# Editing an antibody against a bacterial transcriptional regulator

The target is a transcriptional regulator from Bacilli, or possibly one domain of it: MILYKLGSIRTNNFNDPEIMKKIGSMWENVFNKYDIENANMYAVYEEYESDYKGDYTLSLYTTKEYDADTIEVSLNDMTLYRCENREEIPKVWAKIWEDEEQNIIERKYDRDFEQYNSDNTINILISTK

The starting antibody Fv, with heavy (HC) and light (LC) chains each numbered sequentially: VH: EVQLVESGGGLVQPGGSLRLSCAASGFRIRISGIHWVRQAPGKGLEWVAYIDVLDNDTDYADSVKGRFTISADTSKNTAYLQMNSLRAEDTAVYYCSRSFFFGMISASKFYWGQGTLVTVSS VL: DIQMTQSPSSLSASVGDRVTITCRASQAIRYLLAWYQQKPGKAPKLLIYAAKVLESGVPSRFSGSGSGTDFTLTISSLQPEDFATYYCQSDYGGITFGQGTKVEIK

Computed backbone of the complex, before any changes:
Amino acid sequence: MILYKLGSIRTNNFNDPEIMKKIGSMWENVFNKYDIENANMYAVYEEYESDYKGDYTLSLYTTKEYDADTIEVSLNDMTLYRCENREEIPKVWAKIWEDEEQNIIERKYDRDFEQYNSDNTINILISTK
Amino acid sequence: EVQLVESGGGLVQPGGSLRLSCAASGFRIRISGIHWVRQAPGKGLEWVAYIDVLDNDTDYADSVKGRFTISADTSKNTAYLQMNSLRAEDTAVYYCSRSFFFGMISASKFYWGQGTLVTVSS
Amino acid sequence: DIQMTQSPSSLSASVGDRVTITCRASQAIRYLLAWYQQKPGKAPKLLIYAAKVLESGVPSRFSGSGSGTDFTLTISSLQPEDFATYYCQSDYGGITFGQGTKVEIK
């Protein structure tokens, strides 16, 4: 599938005190600039420096066509973690990191996805070996 | 600059009702979580209610379920707490706060308003 | 249904002291913990989120540590402006606050 990049930030989970401002501003700018209320939206974690403790790029993508940079991706063969709502997103990421540390999954650290579903659930799709 | 301004507090008799407002500026509540947190005089902080405005998803503390209703009006960039069947134990300063649940560690980072006092007394 | 227990409930300290406050969660919450400072008549102020990440503009004398169930807020050298009440907060499966720790001048 082809995804169109709407916004991007560079950050670190544990060493960037501006992380929440960066994420919030990116979403606000994208929401203000693009007509995305009925669009399929993805948050994409990419350009990992190393593992989840390193720097990474967080980008917002949509399947709706725009004059924007694109990626072509397959979501096949990804490990699925489901969130019932947005409040669960941090809790599910903590589970993913525990599973990685316990060798339950082996992460590739190429691209990982948050897929926002129309029923307000979220799929976190982890690239695994 | 993010700002949250609470209003609508006051003196009310037990069994009465009040509606609190949380006016936001410097961000859009449409893509935010909005919480109400209260603090009784001389007591600690107690979470009361939550709304995810984008998904229209709400949750409440057990102590207020069925009596309080959280809502939002995105055209006014304002959240509300409708408080019905008020009791003496609801007496508190009520804060609204913003959270944002996007990203791996986007835990509830509370940006607080100044609070509004609700007194439930005969 | 996570319960947060702070210890101590209060303490007295002098300017320059090293102060530690602990917070225990009833179940593992990993790094999903924040620390707040509240002065009388004021709204709480975020100090630390994700257990150890210092909020922008917060002095480096504040630090957080821990993961799982046991967390610590440390003030390495207490300043006059640090006399306040401190709260931990979990957002693992719901929002809950500890009961608070009052830091008083000796």
């Amino acid at each position: 599938m082809i995804l169109y990049k709407l916004g991007s930030i560079r950050t670190n989970n544990f060493n960037d005190p501006e992380i929440m401002k960066k994420i919030g501003s990116m979403w606000e700018n994208v929401f203000n600039k693009y007509d995305i209320e009925n669009a399929n939206m993805y948050a994409v974690y990419e350009e990992y420096e190393s593992d989840y403790k390193g720097d990474y790029t967080l980008s917002l993508y949509t399947t709706k066509e725009y004059d924007a940079d694109t990626i072509e991706v397959s979501l096949n063969d990804m490990t699925l973690y489901r969130c019932e709502n947005r409040e669960e997103i941090p809790k599910v990421w903590a589970k993913i990191w525990e599973d990685e540390e316990q060798n339950i999954i082996e992460r590739k650290y190429d691209r990982d996805f948050e897929q926002y579903n129309s029923d307000n659930t979220i799929n976190i799709l982890i690239s695994t070996k | 600059e993010v700002q949250l301004v609470e209003s609508g507090g006051g003196l009310v008799q037990p069994g009465g009702s009040l509606r609190l407002s949380c006016a936001a500026s410097g961000f859009r509540i449409r893509i935010s979580g909005i919480h109400w947190v209260r603090q009784a005089p001389g007591k600690g902080l107690e979470w009361v209610a939550y709304i995810d405005v984008l998904d229209n998803d709400t949750d409440y503390a057990d102590s207020v379920k069925g009596r309080f209703t959280i809502s939002a009006d995105t055209s006014k960039n304002t959240a509300y707490l409708q408080m019905n069947s008020l009791r003496a134990e609801d007496t508190a300063v009520y804060y609204c706060s913003r959270s944002f649940f996007f990203g791996m560690i986007s835990a509830s980072k509370f940006y607080w308003g100044q609070g509004t006092l609700v007194t439930v007394s005969s | 249904d996570i319960q947060m227990t702070q210890s101590p409930s209060s303490l007295s300290a002098s300017v320059g002291d090293r102060v530690t406050i602990t917070c225990r969660a009833s179940q593992a919450i990993r790094y999903l913990l924040a620390w707040y400072q509240q002065k009388p008549g004021k709204a709480p102020k975020l100090l630390i989120y994700a257990a150890k990440v210092l909020e922008s503009g917060v002095p480096s004398r504040f630090s957080g540590s821990g993961s799982g169930t046991d967390f610590t807020l440390t003030i390495s050298s207490l300043q006059p402006e640090d006399f306040a009440t401190y709260y931990c907060q979990s957002d693992y499966g719901g929002i809950t606050f500890g009961q608070g720790t009052k830091v008083e001048i000796k």

All structures and outcomes here are computed predictions, not laboratory measurements.

## HC I31H/F102W and LC V53I/I95V

Q: HC Ile31 touches the target's Trp27, Glu28 and Phe31, and HC Phe102 its Trp27 and Arg86. LC Val53 meets target Phe14, while LC Ile95 grazes Glu87. What does HC I31H/F102W with LC V53I/I95V do?

A: The variant comes out level and is not kept. HC His31 retains target Phe31 and gains a backbone hydrogen bond with Arg86, while HC Trp102 meets Trp27 and Tyr116. LC Ile53 keeps its contact and LC Val95 has none. Salt bridges lost elsewhere may offset the gains.

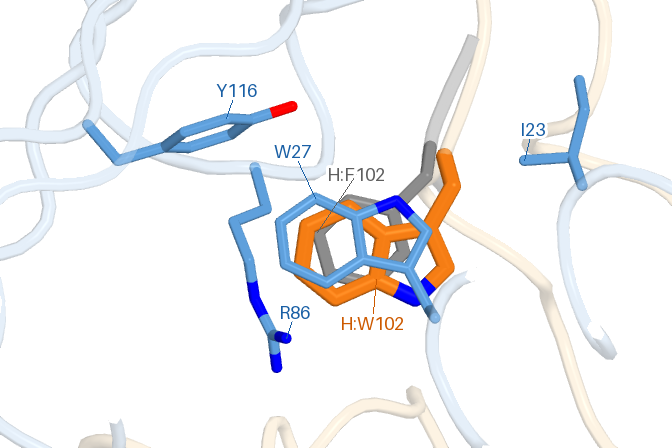
HC F102W, old side chain gray and new orange, with target Trp27, Arg86 and Tyr116 in blue. Only one of the repeated predictions is pictured each time, with dashes for its possible hydrogen bonds; only those that persist from model to model count as bonds in the text.

## HC F27Y

Q: HC Phe27, in CDR-H1, only brushes target Glu28. Does adding a hydroxyl matter?

A: The prediction hardly moves, so Phe stays. Tyrosine remains just as peripheral.

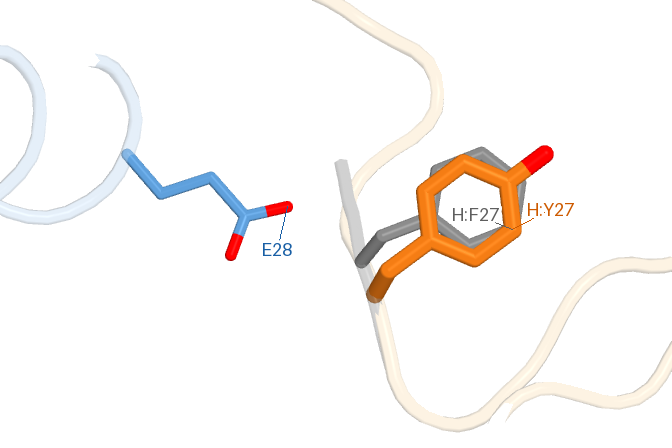
HC F27Y beside target Glu28.

## LC S56R

Q: LC Ser56, in CDR-L2, hydrogen-bonds to target Glu18. How does arginine fare?

A: It is predicted to be harmless, but is not adopted. Arginine forms a salt bridge with Glu18, perhaps worth no more than the bond it replaces.

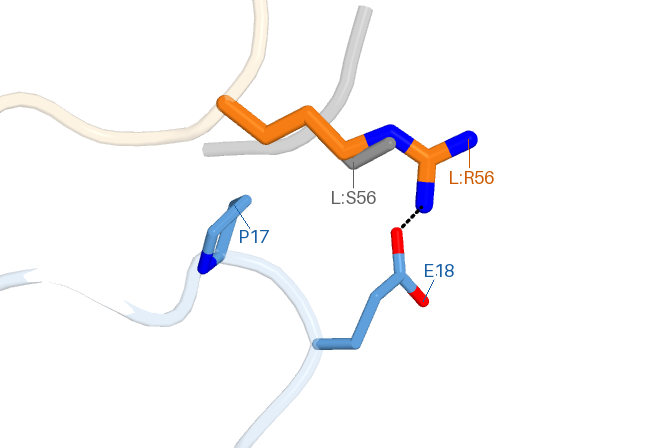
LC S56R with target Pro17 and Glu18.

## HC L54H/F100L/K109G and LC Y92A

Q: HC Leu54 grazes target Arg86, HC Phe100 covers Ile23 and Gly24, HC Lys109 meets Met20, and LC Tyr92 rests on Lys91. What follows from HC L54H/F100L/K109G with LC Y92A?

A: The result is a tie, and the starting design stays. HC His54 lies against target Arg86, while HC Gly109 and LC Ala92 largely withdraw. HC Leu100 and Phe110 now cover target Met20, which may compensate.

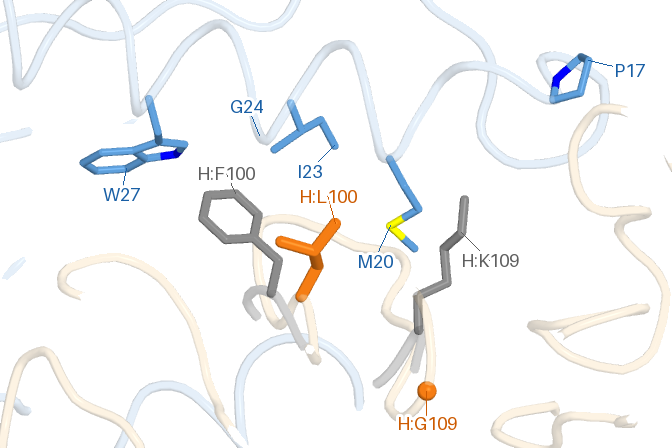
HC F100L/K109G with target Met20, Ile23 and Gly24.

## HC R28Y

Q: HC Arg28, in CDR-H1, skims target Glu28 and Asn32. What about tyrosine?

A: It is expected neither to help nor to hurt, and is dropped. The ring makes the same faint contacts.

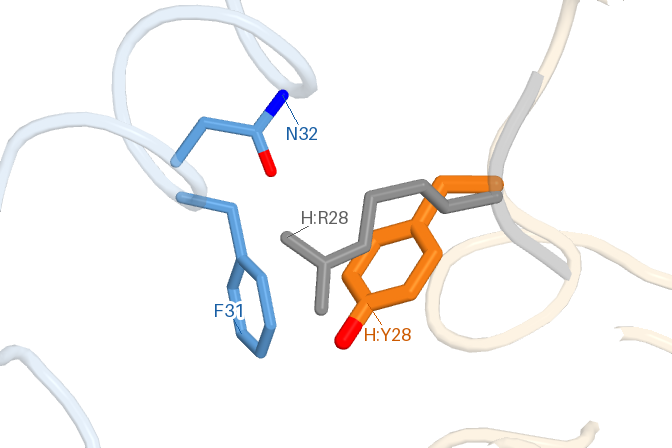
HC R28Y near target Phe31 and Asn32.

## HC F102L/M104P and LC R30S/L32D

Q: HC Phe102 touches target Trp27 and Arg86. HC Met104 sits among target Tyr45, Tyr56, Trp93 and Trp97, with a backbone hydrogen bond to Tyr45. LC Arg30 meets target Ala94 and pairs with Glu98, and LC Leu32 covers Pro90 and Lys91. How does HC F102L/M104P with LC R30S/L32D fare?

A: It comes out behind in the prediction and is discarded. HC Leu102 trades target Arg86 for Ile23, and HC Pro104 loses Tyr56 and the hydrogen bond. LC Ser30 loses the salt bridge, and LC Asp32 makes no lasting contact. The shorter side chains probably cover too little, though no single edit can be blamed.

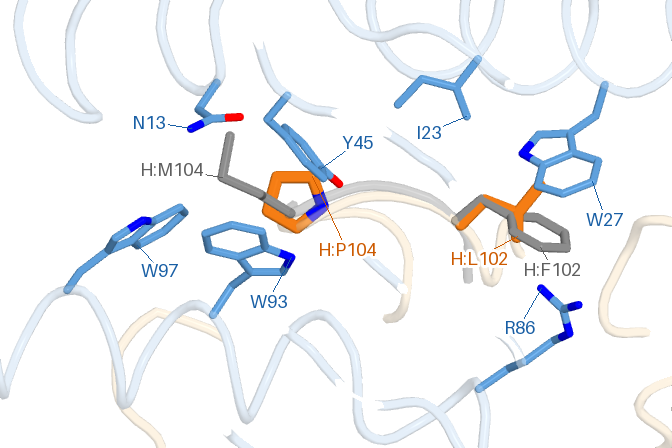
HC F102L/M104P with target Trp27, Tyr45, Arg86, Trp93 and Trp97.

## HC I105L

Q: HC Ile105, in CDR-H3, contacts target Asn13, Ile19 and Trp97. Does leucine behave differently?

A: The edit is predicted to be harmless, and the starting design is retained. Leucine exchanges target Ile19 for Phe14, apparently an even hydrophobic trade.

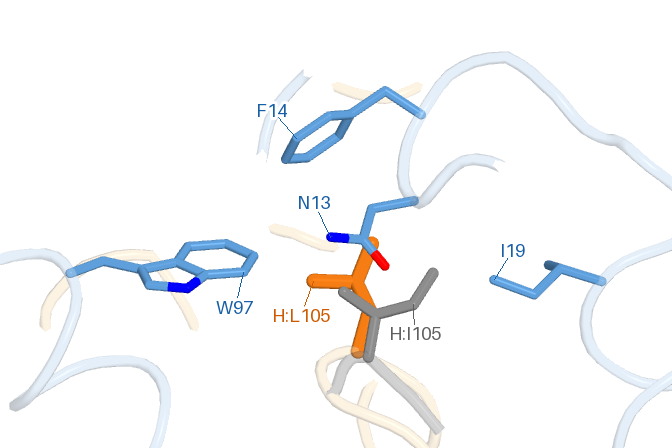
HC I105L with target Asn13, Phe14, Ile19 and Trp97.

## LC Y31N

Q: LC Tyr31, in CDR-L1, leans on target Ala94 and Trp97. What happens with asparagine?

A: The variant finishes level and is set aside. Asparagine scarcely reaches either residue, suggesting that this ring contributes little.

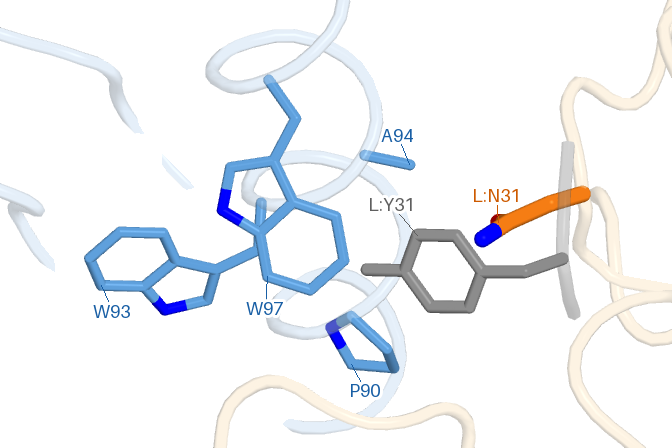
LC Y31N with target Ala94 and Trp97.

## HC F101Y

Q: HC Phe101, in CDR-H3, lies against target Arg86 and Glu87. Does adding a hydroxyl matter here?

A: The variant comes out ahead in the prediction and becomes the best design so far. Tyrosine keeps both contacts and also reaches target Pro90. A longer ring system with a polar tip plausibly suits this charged stretch of helix. Elsewhere, HC Arg28 settles against target Glu28, which loses its salt bridge with HC Arg98.

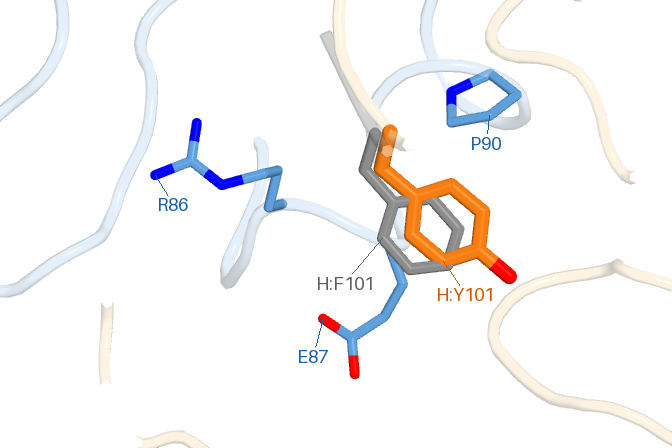
HC F101Y with target Arg86, Glu87 and Pro90.

## HC L54F

Q: HC Leu54, in CDR-H2, now touches target Phe31. What does phenylalanine do?

A: It ties with the best design so far and is not kept. The ring adds target Trp27 and Arg86, so the contacts alone do not explain the flat result.

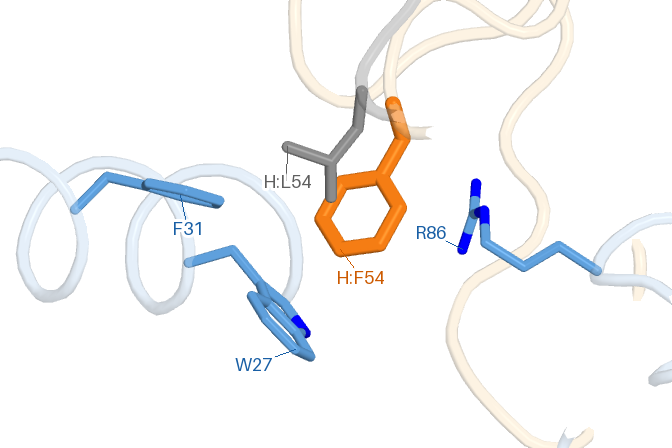
HC L54F with target Trp27, Phe31 and Arg86.

## HC R28F/Y101F/F102I/A107I

Q: HC Arg28 has a backbone hydrogen bond with target Glu28. HC Tyr101 spans target Arg86, Glu87 and Pro90, HC Phe102 meets Trp27 and Arg86, and HC Ala107 touches Met20. What comes of HC R28F/Y101F/F102I/A107I?

A: The variant falls far behind in the prediction and is rejected. HC Phe28 touches target Glu28 and Asn32 without that bond. HC Phe101 keeps only Arg86, HC Ile102 only Trp27, and HC Ile107 disengages. Trimming neighbouring CDR-H3 aromatics together may account for much of the loss.

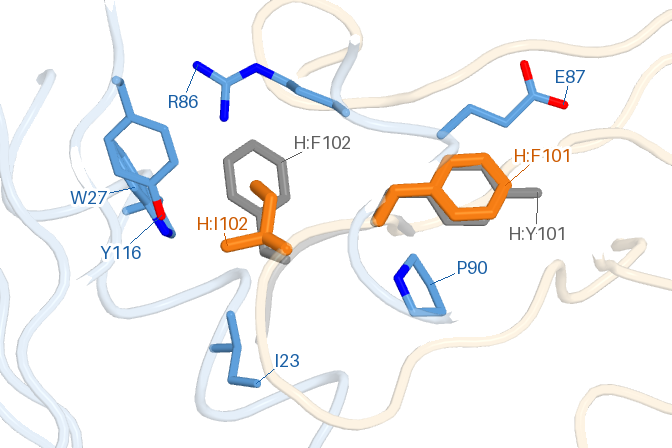
HC Y101F/F102I with target Trp27, Arg86, Glu87 and Pro90.

## HC D57S/Y101F/I105L and LC Y31N

Q: HC Asp57 lies near the similarly charged target Glu87, which HC Tyr101 touches along with Arg86 and Pro90. HC Ile105 now meets target Asn13 and Phe14, and LC Tyr31 meets Ala94 and Trp97. How does HC D57S/Y101F/I105L with LC Y31N compare?

A: The combination is predicted to be harmful and is dropped. HC Ser57 makes no stable contact, HC Phe101 loses target Pro90, HC Leu105 swaps Phe14 for Trp97, and LC Asn31 hardly reaches the target. The last two edits are harmless alone in the starting design, making the loss of HC Tyr101 the likeliest cause.

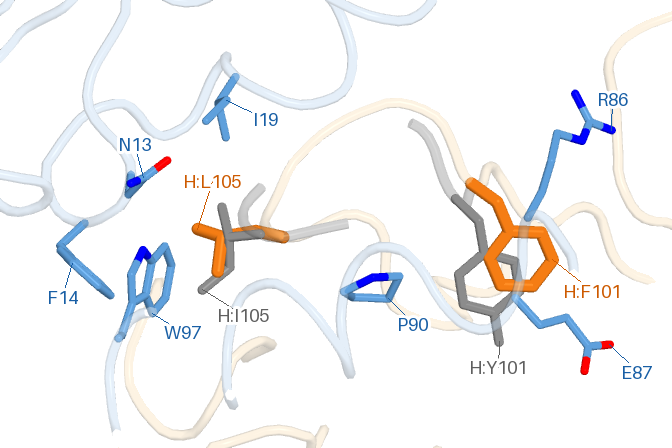
HC Y101F/I105L with target Asn13, Arg86, Glu87, Pro90 and Trp97.

## HC D52T

Q: HC Asp52, in CDR-H2, forms a salt bridge with target Arg86. What does threonine do there?

A: It is expected to hurt, so Asp stays. Threonine still touches Arg86 but cannot pair with its charge, which suggests that this salt bridge matters.

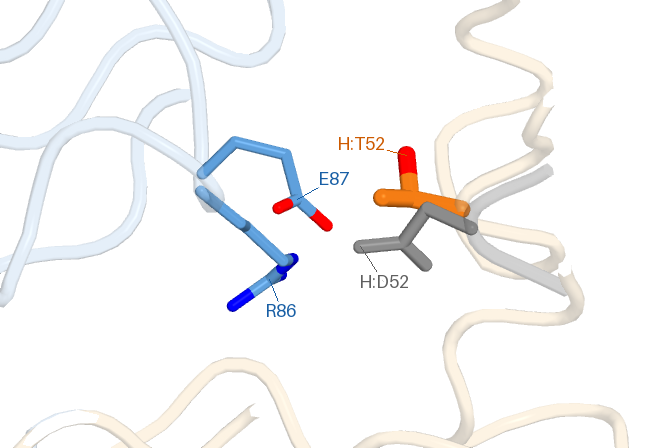
HC D52T with target Arg86 and Glu87.

## HC F100Q

Q: HC Phe100, in CDR-H3, covers target Met20, Ile23 and Gly24. How does glutamine compare?

A: The prediction is about the same, and Phe remains. Glutamine touches Met20 and hydrogen-bonds to its backbone, and HC Ser106 joins it there, possibly making up for the ring.

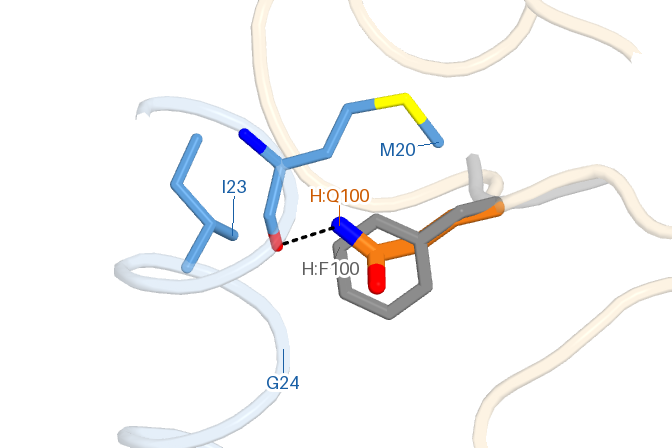
HC F100Q with target Met20, Ile23 and Gly24.

## HC L54F/M104P/I105L and LC Y92W

Q: HC Leu54 touches target Phe31, and HC Met104 meets Asn13, Tyr45, Tyr56, Trp93 and Trp97. HC Ile105 contacts target Asn13 and Phe14, and LC Tyr92 rests on Lys91. What does HC L54F/M104P/I105L with LC Y92W do?

A: Together the edits are predicted to be helpful, and all enter the best design so far. HC Phe54 reaches target Trp27, Phe31, Asn38, Arg86 and Tyr116, with a backbone hydrogen bond to Asn38. HC Pro104 retains target Tyr45, Trp93 and Trp97, while HC Leu105 and LC Trp92 keep the old partners. HC Ile31 and Tyr101 gain backbone hydrogen bonds with target Arg86, although HC Asp55 loses its salt bridge there.

Proline may stiffen CDR-H3 while the new CDR-H2 ring extends the packing. No edit earns the credit alone: HC L54F and I105L are neutral singly, and HC M104P also appears in a losing variant.

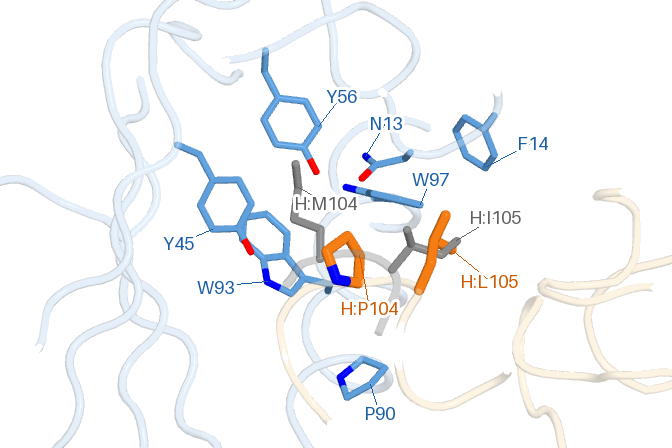
HC M104P/I105L with target Asn13, Phe14, Tyr45, Trp93 and Trp97.

## HC R28N/F102L and LC R30S/G93D

Q: HC Arg28 bonds to target Glu28, and HC Phe102 touches Ile23, Trp27 and Arg86. LC Arg30 lies along target Ala94 and Lys95 and pairs with Glu98, while LC Gly93 skims Glu87 and Lys91. What follows from HC R28N/F102L with LC R30S/G93D?

A: This variant comes out behind in the prediction and is not kept. LC Asp93 gains a salt bridge with target Lys91, but LC Ser30 loses the one with Glu98. HC Asn28 loses the hydrogen bond, HC Leu102 leaves target Arg86, and HC Phe54 leaves Asn38 and Tyr116. HC F102L and LC R30S again accompany a loss, so either or both may be responsible.

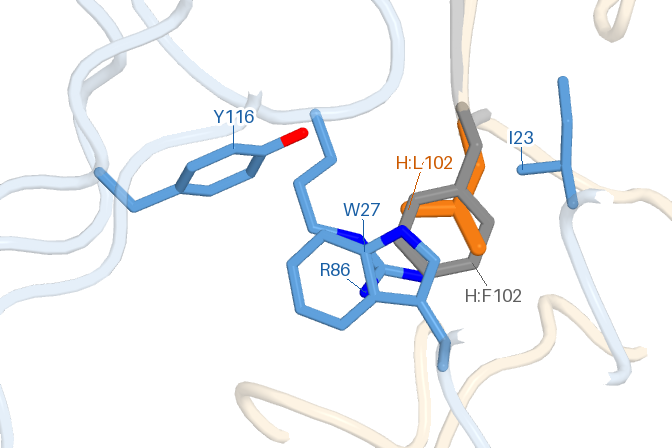
HC F102L with target Ile23, Trp27, Arg86 and Tyr116.

## HC L54F/F101Y/M104P/I105L and LC Y92W together

The overall best design carries these edits. It comes out far ahead of the start in the prediction, with a confidently modelled interface.

Its sequence is: VH: EVQLVESGGGLVQPGGSLRLSCAASGFRIRISGIHWVRQAPGKGLEWVAYIDVFDNDTDYADSVKGRFTISADTSKNTAYLQMNSLRAEDTAVYYCSRSFYFGPLSASKFYWGQGTLVTVSS VL: DIQMTQSPSSLSASVGDRVTITCRASQAIRYLLAWYQQKPGKAPKLLIYAAKVLESGVPSRFSGSGSGTDFTLTISSLQPEDFATYYCQSDWGGITFGQGTKVEIK

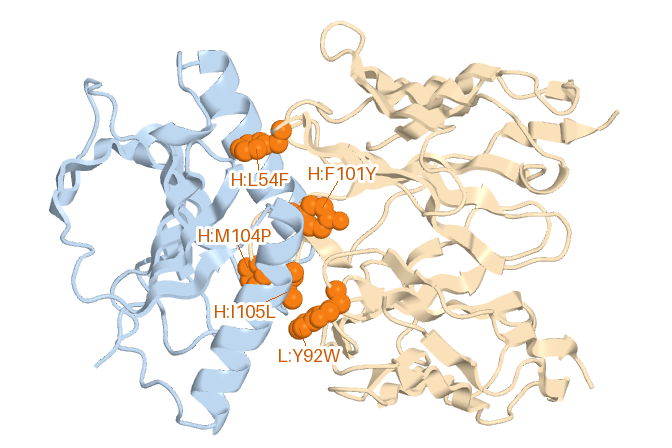
The final complex, target pale blue and binder pale orange, with side chains that differ from the start as orange spheres.

## What does this target want from a binder?

The predictions most clearly favor a binder built around target Arg86. Single edits support an acidic partner for it at HC 52, and a tyrosine at HC 101 that extends across target Glu87 to Pro90.

Combined edits suggest keeping an aromatic at HC 102 against target Trp27: the Trp variant holds level, whereas every Leu or Ile variant falls behind. LC Arg30, paired with target Glu98, may also matter. As a group, the predictions favor HC Phe54 beside target Trp27 and Phe31, HC Pro104 against Tyr45, Trp93 and Trp97, HC Leu105 by Phe14, and LC Trp92 on Lys91.

The changes to avoid are neutralizing HC Asp52, removing the hydroxyl of HC Tyr101 and, less certainly, shrinking HC Phe102 or LC Arg30. The single edits tried at HC 27, 28 and 100 and LC 31 and 56 change little, and an added contact does not by itself mean stronger predicted binding.